Sequence changes in a minibinder against a bS18 acetyltransferase

The target was [ribosomal protein bS18]-alanine N-acetyltransferase from Enterococcaceae.

Target sequence: MRLVNECFFTSEKLANFLFTLSNESYTFGSPWSKEQFKIDIGSEQSGYLILEEEKVVAYLCYHQFLDEMEIFNFAISPQAKRKGYGNFLLNRLNQLALAEQVEQIILEVRLSNKAAQELYLKNGFEIVSSRKNYYIKPCEDALVMIKKREARTKE

Starting binder: MDLFDSLENEEERELLEYIYELVTSDDPELREEGADYLKEYFDEVSPESKKEMRELYKIYWYRDMKLYNPEYYRRFKRRGSLV

Structure prediction before any mutation:
């Protein structure tokens, strides 16, 4: 298992991998098209944390706007589940957030996606609001979750 | 939305109004100048103004991204403060 970023791939190759993985992993299919991944990978505000075994098996896509990070897409291959990769990627994102002096990490998650909600709760995220009918195909409410920067302790 | 109605600091309100004009300009050089001001002054302003600066930076970024992600566009349009 190797942690890499988007610079280890061409944008087109990575977009194909991430679309295929997301389409297999999200209950309702990939949230983004291949073209949307390709364009986002080229964006200055985007960051990708990618786990690779023989192939890409998990990723986390985030954007950073000043002192705020947002998680936009986060997927783990069904065959790679129960290996702690979700916690590993979130811990790595938190390390980046601390290094960048980020004040909070924010995300939206489908109300029905209890597994993701539990993963985020275990990693220090809290539910702070909801957005009615935020998701489409199918229509569903989102929960808004935030992890705020903790007071300094020994790290 | 009225981006700056909640701000009590007049100097910060004037700064944010100026940055808003820059990041919403049709001139790409002015938009980049607005983004540079956001990065320059972000650590010097009140928490209330930091909240507004995060939104202004998203307006700057969204202008480049509107063709690629309708959910981002709809999210920012919903606030009404983008124009």
């Amino acid at each position: 298992m190797r942690l890499v970023n988007e610079c280890f791939f061409t944008s087109e190759k990575l977009a194909n991998f991430l679309f295929t993985l997301s389409n297999e992993s999200y209950t309702f299919g990939s949230p983004w098209s291949k073209e949307q991944f390709k364009i986002d990978i080229g964006s200055e505000q985007s960051g990708y944390l990618i786990l690779e075994e023989e192939k890409v098996v998990a990723y986390l896509c985030y954007h950073q706007f000043l002192d705020e990070m947002e998680i936009f897409n986060f997927a783990i291959s069904p065959q790679a589940k129960r290996k702690g990769y979700g916690n590993f990627l979130l811990n790595r994102l938190n390390q980046l957030a601390l290094a960048e002096q980020v004040e909070q990490i924010i995300l939206e998650v489908r109300l029905s996606n209890k597994a993701a909600q539990e993963l985020y709760l275990k990693n220090g995220f809290e539910i702070v609001s909801s957005r009615k009918n935020y998701y489409i195909k199918p229509c569903e409410d989102a929960l808004v979750m935030i992890k705020k920067r903790e007071a300094r302790t020994k790290e | 939305m009225d981006l700056f109605d909640s701000l009590e600091n007049e100097e910060e309100r004037e700064l944010l109004e100026y940055i808003y004009e820059l990041v919403t300009s049709d001139d790409p050089e002015l938009r980049e100048e607005g983004a540079d001001y956001l990065k320059e002054y972000f650590d010097e302003v009140s928490p209330e103004s930091k909240k507004e600066m995060r939104e202004l930076y998203k307006i700057y970024w969204y202008r480049d991204m509107k063709l690629y992600n309708p959910e981002y566009y709809r999210r920012f349009k919903r606030r009404g403060s983008l124009v």

All structures and effects on binding described here were computed, and none was observed experimentally.

1. E71Q replaced a glutamate in binder helix 4 that only grazed target Y134. Adding it was predicted to make binding no different. The glutamine found no lasting partner, and the binder shifted, bringing its M65 against target I39 while its R54 stopped leaning on target E68. The charge at 71 seemed to matter little.

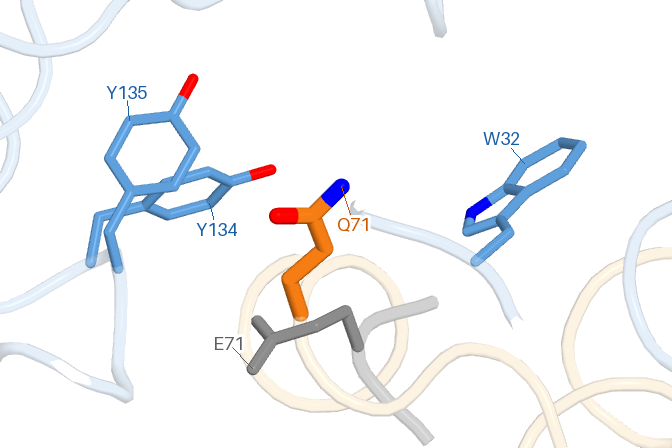
E71Q near target W32, Y134 and Y135, with the old side chain gray, the new one orange and target residues blue. Only one of the repeated predictions is pictured each time, with dashes for its possible hydrogen bonds; some don't hold up in repeat predictions, and the text doesn't count them.

2. F42N changed a helix 2 phenylalanine that rested against target L66 and D67. Against the parent, still the starting design, the swap was predicted to leave a poorer binder. The mutant could not be placed reliably on the target. A small polar amide probably could not cover the leucine as the ring had.

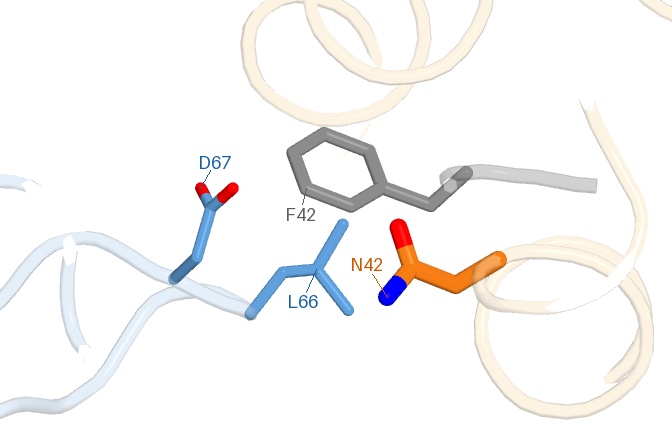
F42N with target L66 and D67.

3. Y72F removed the hydroxyl from a helix 4 tyrosine that had no consistent contact with the target. According to the model, binding was essentially unaffected. The pose moved and the new ring lay against target Q36, apparently for too little return to matter, so the tyrosine stayed.

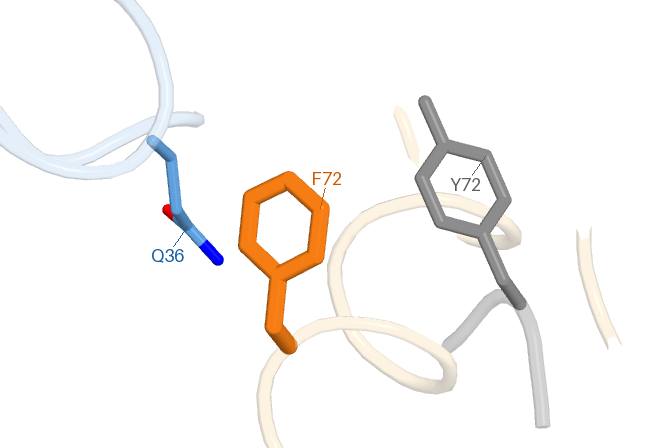
Y72F with target Q36, the old binder superposed on the new pose.

4. F42K put a lysine in place of the ring lying on target L66 and D67. In silico, affinity declined relative to the parent, and no dependable pose emerged. A lysine might in principle have paired with D67, but this result and the asparagine together suggested that the site wanted nonpolar surface more than a polar partner.

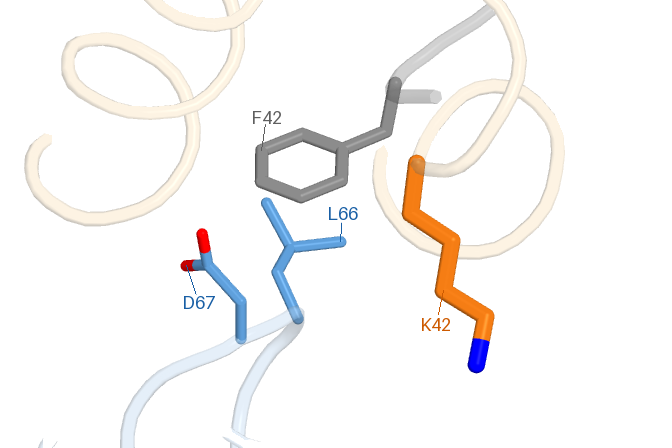
F42K beside target L66 and D67.

5. N69F altered the binder loop between helices 3 and 4, where the asparagine made no regular target contact. The swap was expected to tighten binding. The phenylalanine settled against target W32 and Q36, and in the shifted pose binder Y72 hydrogen-bonded to W32. The ring probably supplied a hydrophobic anchor beside the indole. This mutant became the parent.

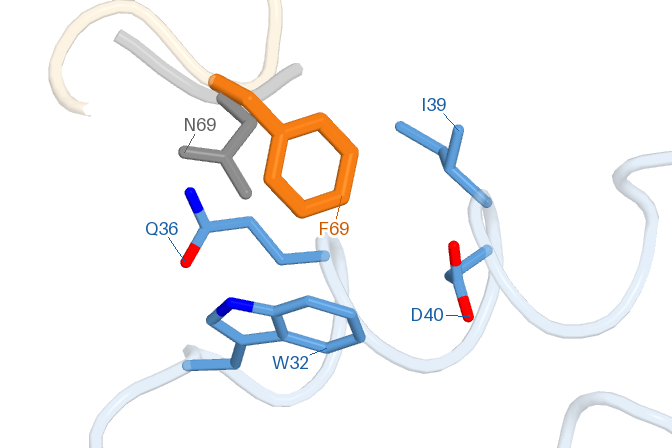
N69F with target W32, Q36, I39 and D40.

6. Y57V shortened a helix 3 tyrosine that hydrogen-bonded to target Q45 and lay across F65 and L66. The predicted result was a poorer binder than the parent. Valine still touched both hydrophobic residues but could not make the hydrogen bond. Short and β-branched, it may also have covered them less well and suited the helix poorly.

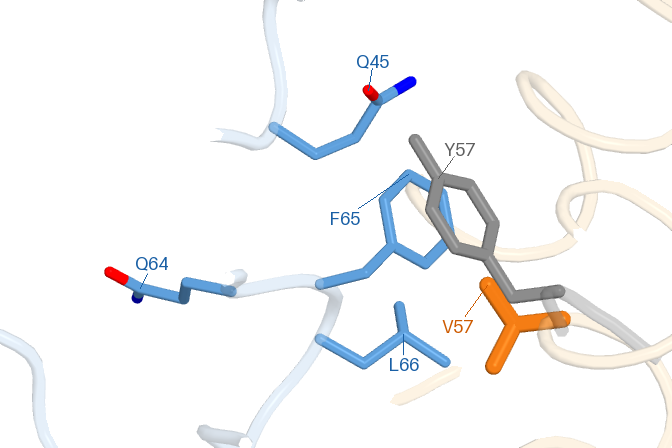
Y57V with target Q45, F65 and L66.

7. F69V exchanged the loop ring resting on target W32 and Q36 for a smaller hydrophobe. In the model, this decreased binding, and the mutant had no well-defined placement. Hydrophobicity alone was apparently insufficient, and the reach and flat face of phenylalanine probably counted too.

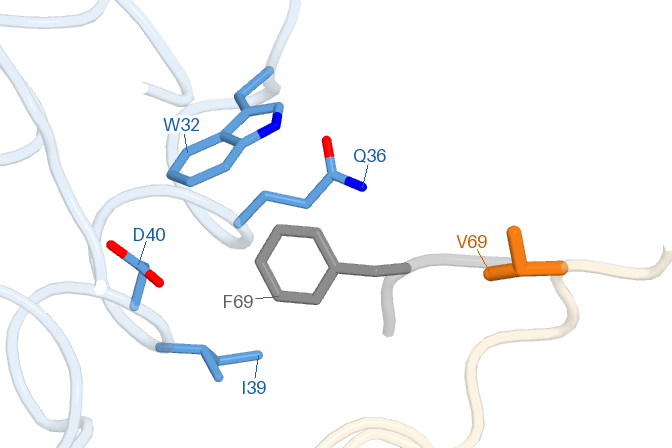
F69V, overlaid on the parent's pose, with target W32, Q36, I39 and D40.

8. F69H offered target W32 and Q36 an imidazole in place of the phenyl ring they had touched. Computed affinity fell below the parent's. The histidine held no contact and the binder moved: its Y57 lost the hydrogen bond to target Q45, and its Y68 lost both a backbone hydrogen bond to Q36 and contact with I39. A smaller, more polar ring seemed unable to hold this end in place.

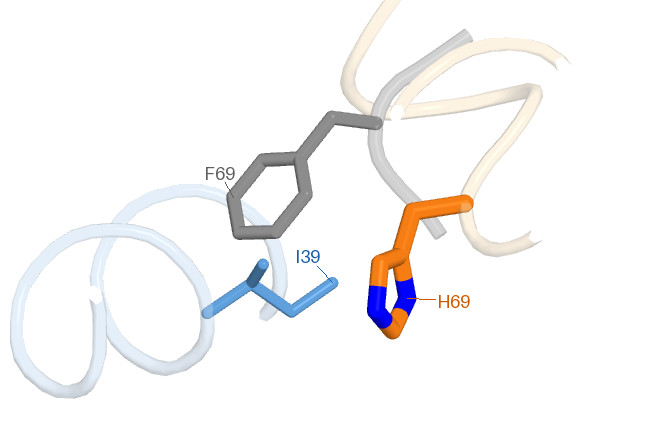
F69H with target I39, the old binder superposed on the new pose.

9. Y72V replaced the binder tyrosine that now hydrogen-bonded to target W32 and lay against both W32 and the target's own F72. The swap was expected to make no real difference to binding and was not kept. Valine gave up W32 but still reached target F72, suggesting that a modest nonpolar contact sufficed and the hydrogen bond was dispensable.

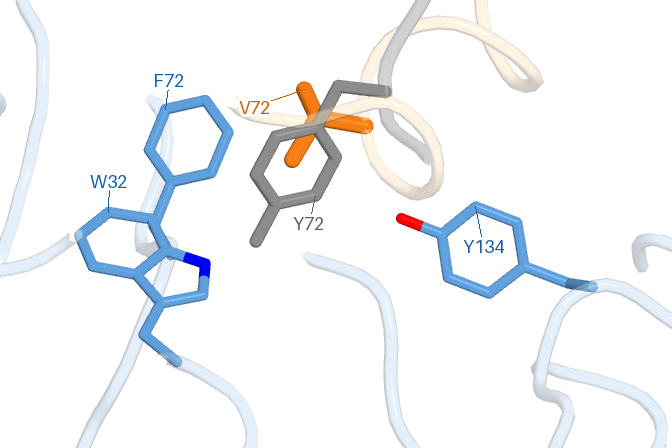
Y72V with target W32, F72 and Y134.

10. L38Y enlarged a helix 2 leucine that just brushed target L66. Compared with the parent, the mutant was predicted to bind less well, and its position on the target was uncertain. The tyrosine may have crowded the interface or the binder's own helices, though no contacts were available to show which.

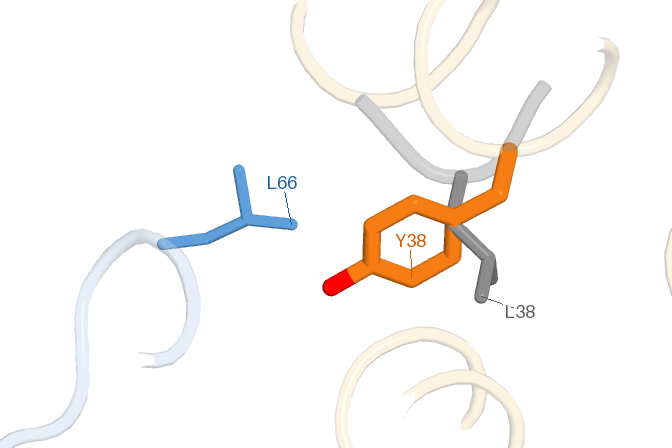
L38Y beside target L66.

11. Y62Q changed a helix 3 tyrosine in only marginal contact with target F72. The model had binding decrease. The glutamine made no persistent contact with the target. So small a change at the interface hardly explained the result, and the ring may have been supporting neighboring binder side chains.

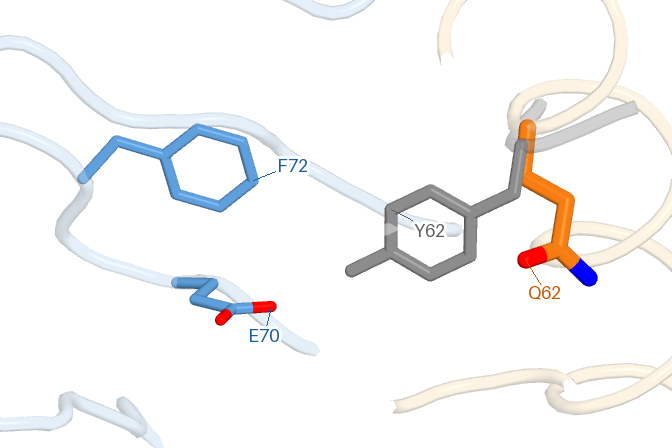
Y62Q with target E70 and F72.

12. W61M replaced the helix 3 tryptophan spread over target Q45, H63 and F65. In silico, affinity was on par with the parent, which was retained. Methionine kept Q45 and F65 but lost H63, and binder Y57 no longer hydrogen-bonded to Q45. A long, flexible hydrophobe seemed an adequate stand-in for the indole.

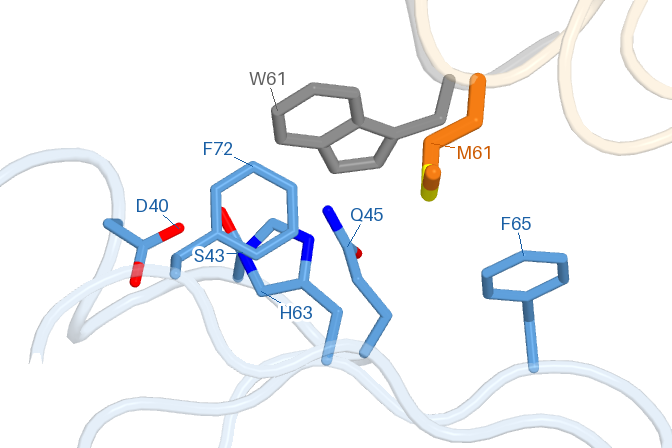
W61M with target Q45, H63, F65 and F72.

13. R62 took the place of the binder tyrosine that skimmed target F72, giving Y62R. This was predicted to weaken binding. The arginine found no stable partner despite the nearby target E70, although binder W61 gained contact with F72. Both polar replacements having lost ground, the aromatic ring probably had a role that its slight contact did not reveal.

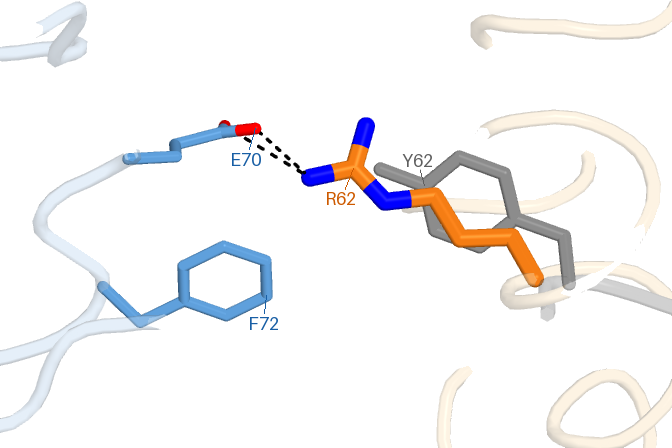
Y62R with target E70 and F72.

14. E71K reversed the charge of a binder glutamate that, in this parent, lightly touched target W32 and Q36. Predicted binding was about the same, and the swap was dropped. The lysine lay against target Y134 instead. With glutamine also neutral earlier, the position looked indifferent to charge.

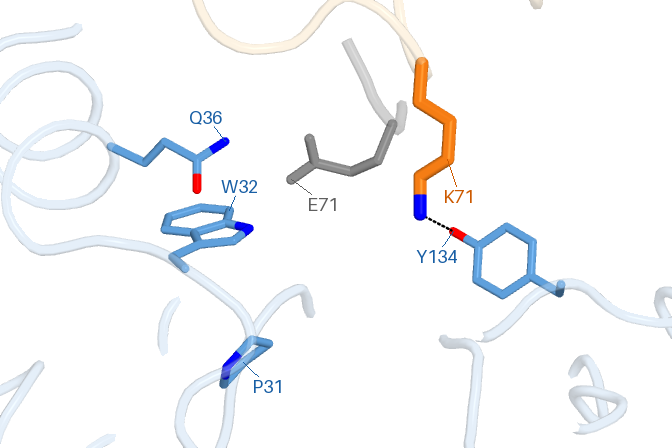
E71K with target W32, Q36 and Y134.

15. A35Y put a large ring on helix 2, where the alanine had no sustained contact with the target. According to the model, binding increased, and the mutant became the parent. The tyrosine did not engage the target either, and binder Y57 lost its hydrogen bond to target Q45. The contacts did not account for the gain, which may have arisen within the binder.

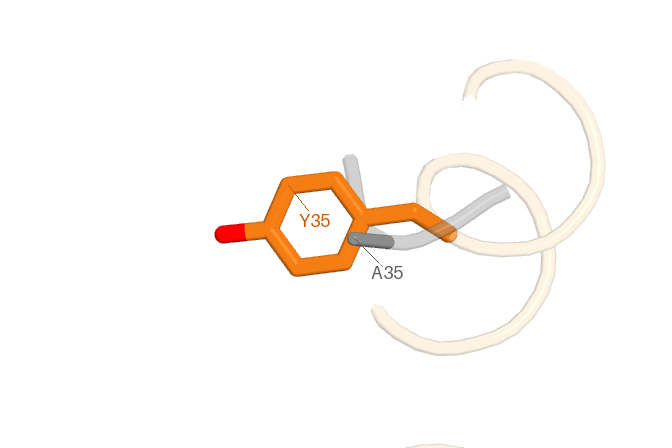
A35Y, with no target residue close enough to be drawn.

16. Y57M and S81Y were made together. Binder Y57 had rested on target F65 and L66, while S81, in a loop near the C terminus, had no steady partner. Computed affinity improved over the parent, and both swaps were carried forward. M57 kept F65 and L66, and Y81 stayed clear of the target. Binder W61 traded target E44 for H63 and F72, binder Y62 lost its hydrogen bond and packing with H63, and binder E71 gained a hydrogen bond to Q36. Methionine may have fitted the hydrophobic patch while letting its neighbors resettle, but neither swap could be credited alone.

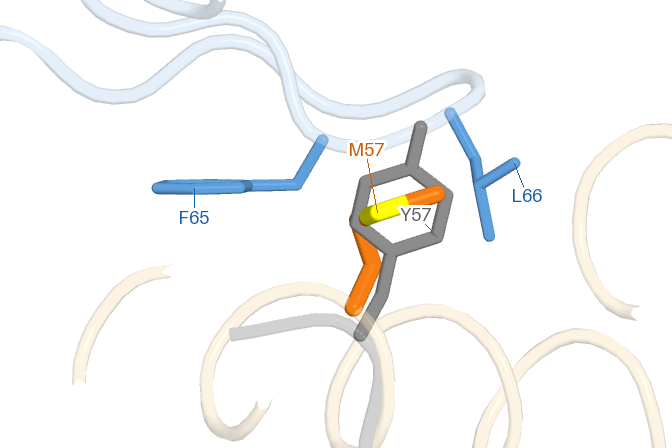
Y57M with target F65 and L66.

17. Y72A cut back to a methyl group the binder tyrosine that hydrogen-bonded to target W32 and contacted W32 and F72. It was expected to make binding much weaker. Alanine lost hold of the target, and binder F69 came away from Q36. Binder W61 slipped from target H63 and F72 back to E44, while binder Y62 regained H63. Since valine had been tolerated, albeit in an earlier parent, the position probably needed some nonpolar bulk but not necessarily a ring.

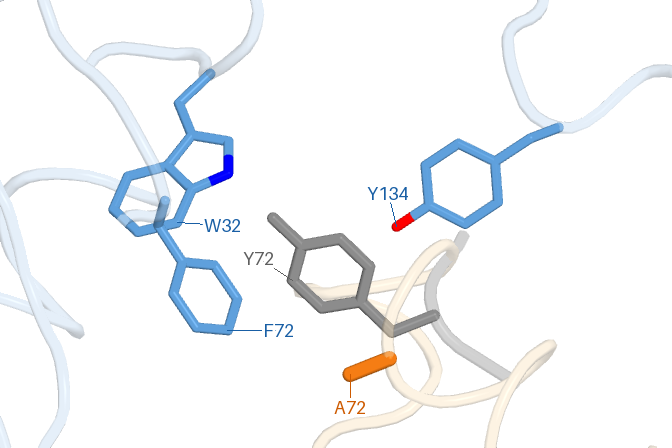
Y72A with target W32, F72 and Y134.

18. W61E and F69N together replaced the binder tryptophan on target H63, F65 and F72 and the phenylalanine on target W32 and Q36. The mutant was predicted to be a far poorer binder than the parent, and no credible pose was found. Turning both hydrophobic anchors polar was the likely cause. The earlier gain from N69F suggested that its reversal contributed, but the two effects could not be separated.

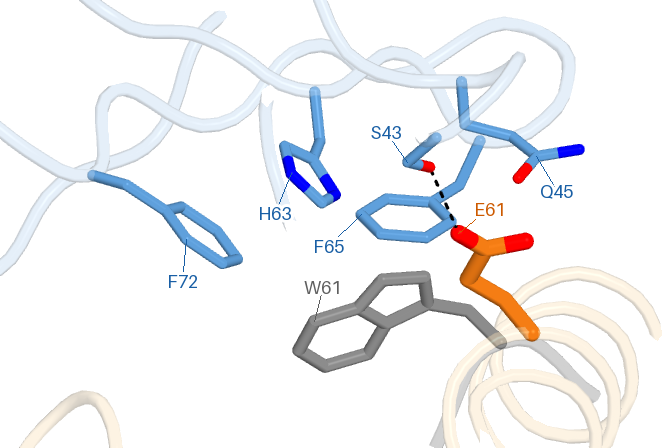
W61E with target Q45, H63, F65 and F72.

19. Y68E replaced a binder tyrosine at the end of helix 3 that made a backbone hydrogen bond to target Q36 and leaned on I39. Modelled binding decreased sharply. The glutamate kept both interactions, but binder E71 lost its hydrogen bond to Q36 and binder Y72 let go of W32 entirely. A carboxylate was probably a poor cover for the isoleucine, and the ring may have helped position the start of helix 4.

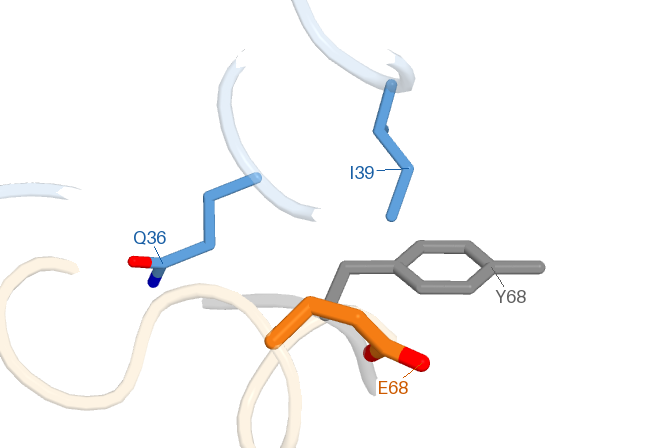
Y68E with target Q36 and I39.

The best design was that of mutant 16, which carried A35Y, Y57M, N69F and S81Y. Its interface was modelled with confidence, and it was predicted to bind far better than the starting design.

Final binder: MDLFDSLENEEERELLEYIYELVTSDDPELREEGYDYLKEYFDEVSPESKKEMRELMKIYWYRDMKLYFPEYYRRFKRRGYLV

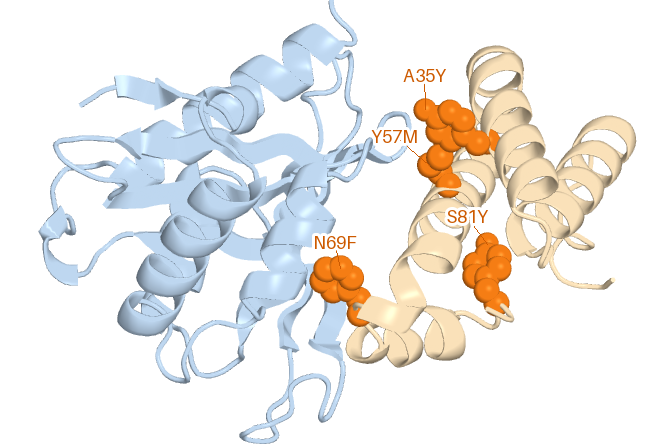
The final complex, with the target pale blue, the binder pale orange and side chains that differ from the start as orange spheres.

The predictions favored nonpolar cover for two regions of this target. Around target H63, F65, L66 and F72, that meant phenylalanine at binder position 42, methionine or tyrosine at 57, and tryptophan or methionine at 61. Around target W32, Q36 and I39, it meant phenylalanine at 69 and tyrosine at 68, with more than alanine at 72 to reach W32 or target F72. Tyrosines at 35 and 62 were also favored, for reasons the contacts left unclear, while 71 accepted either charge.

Salt bridges completed the modelled interface, joining binder R54 to target D67, K58 to target E68 and E70, and R75 to target E70 and E108. Binder R74 and R78 hydrogen-bonded to the backbone of the target's K132 to Y134 loop. None of these binder residues was varied, nor were the like charges that sat close together, binder E55 by target E68 and binder R75 and R79 by target R131.

The predictions argued against polar or charged residues at binder positions 42, 62 and 68, valine at 57, smaller or more polar side chains at 69, alanine at 72 and tyrosine at 38.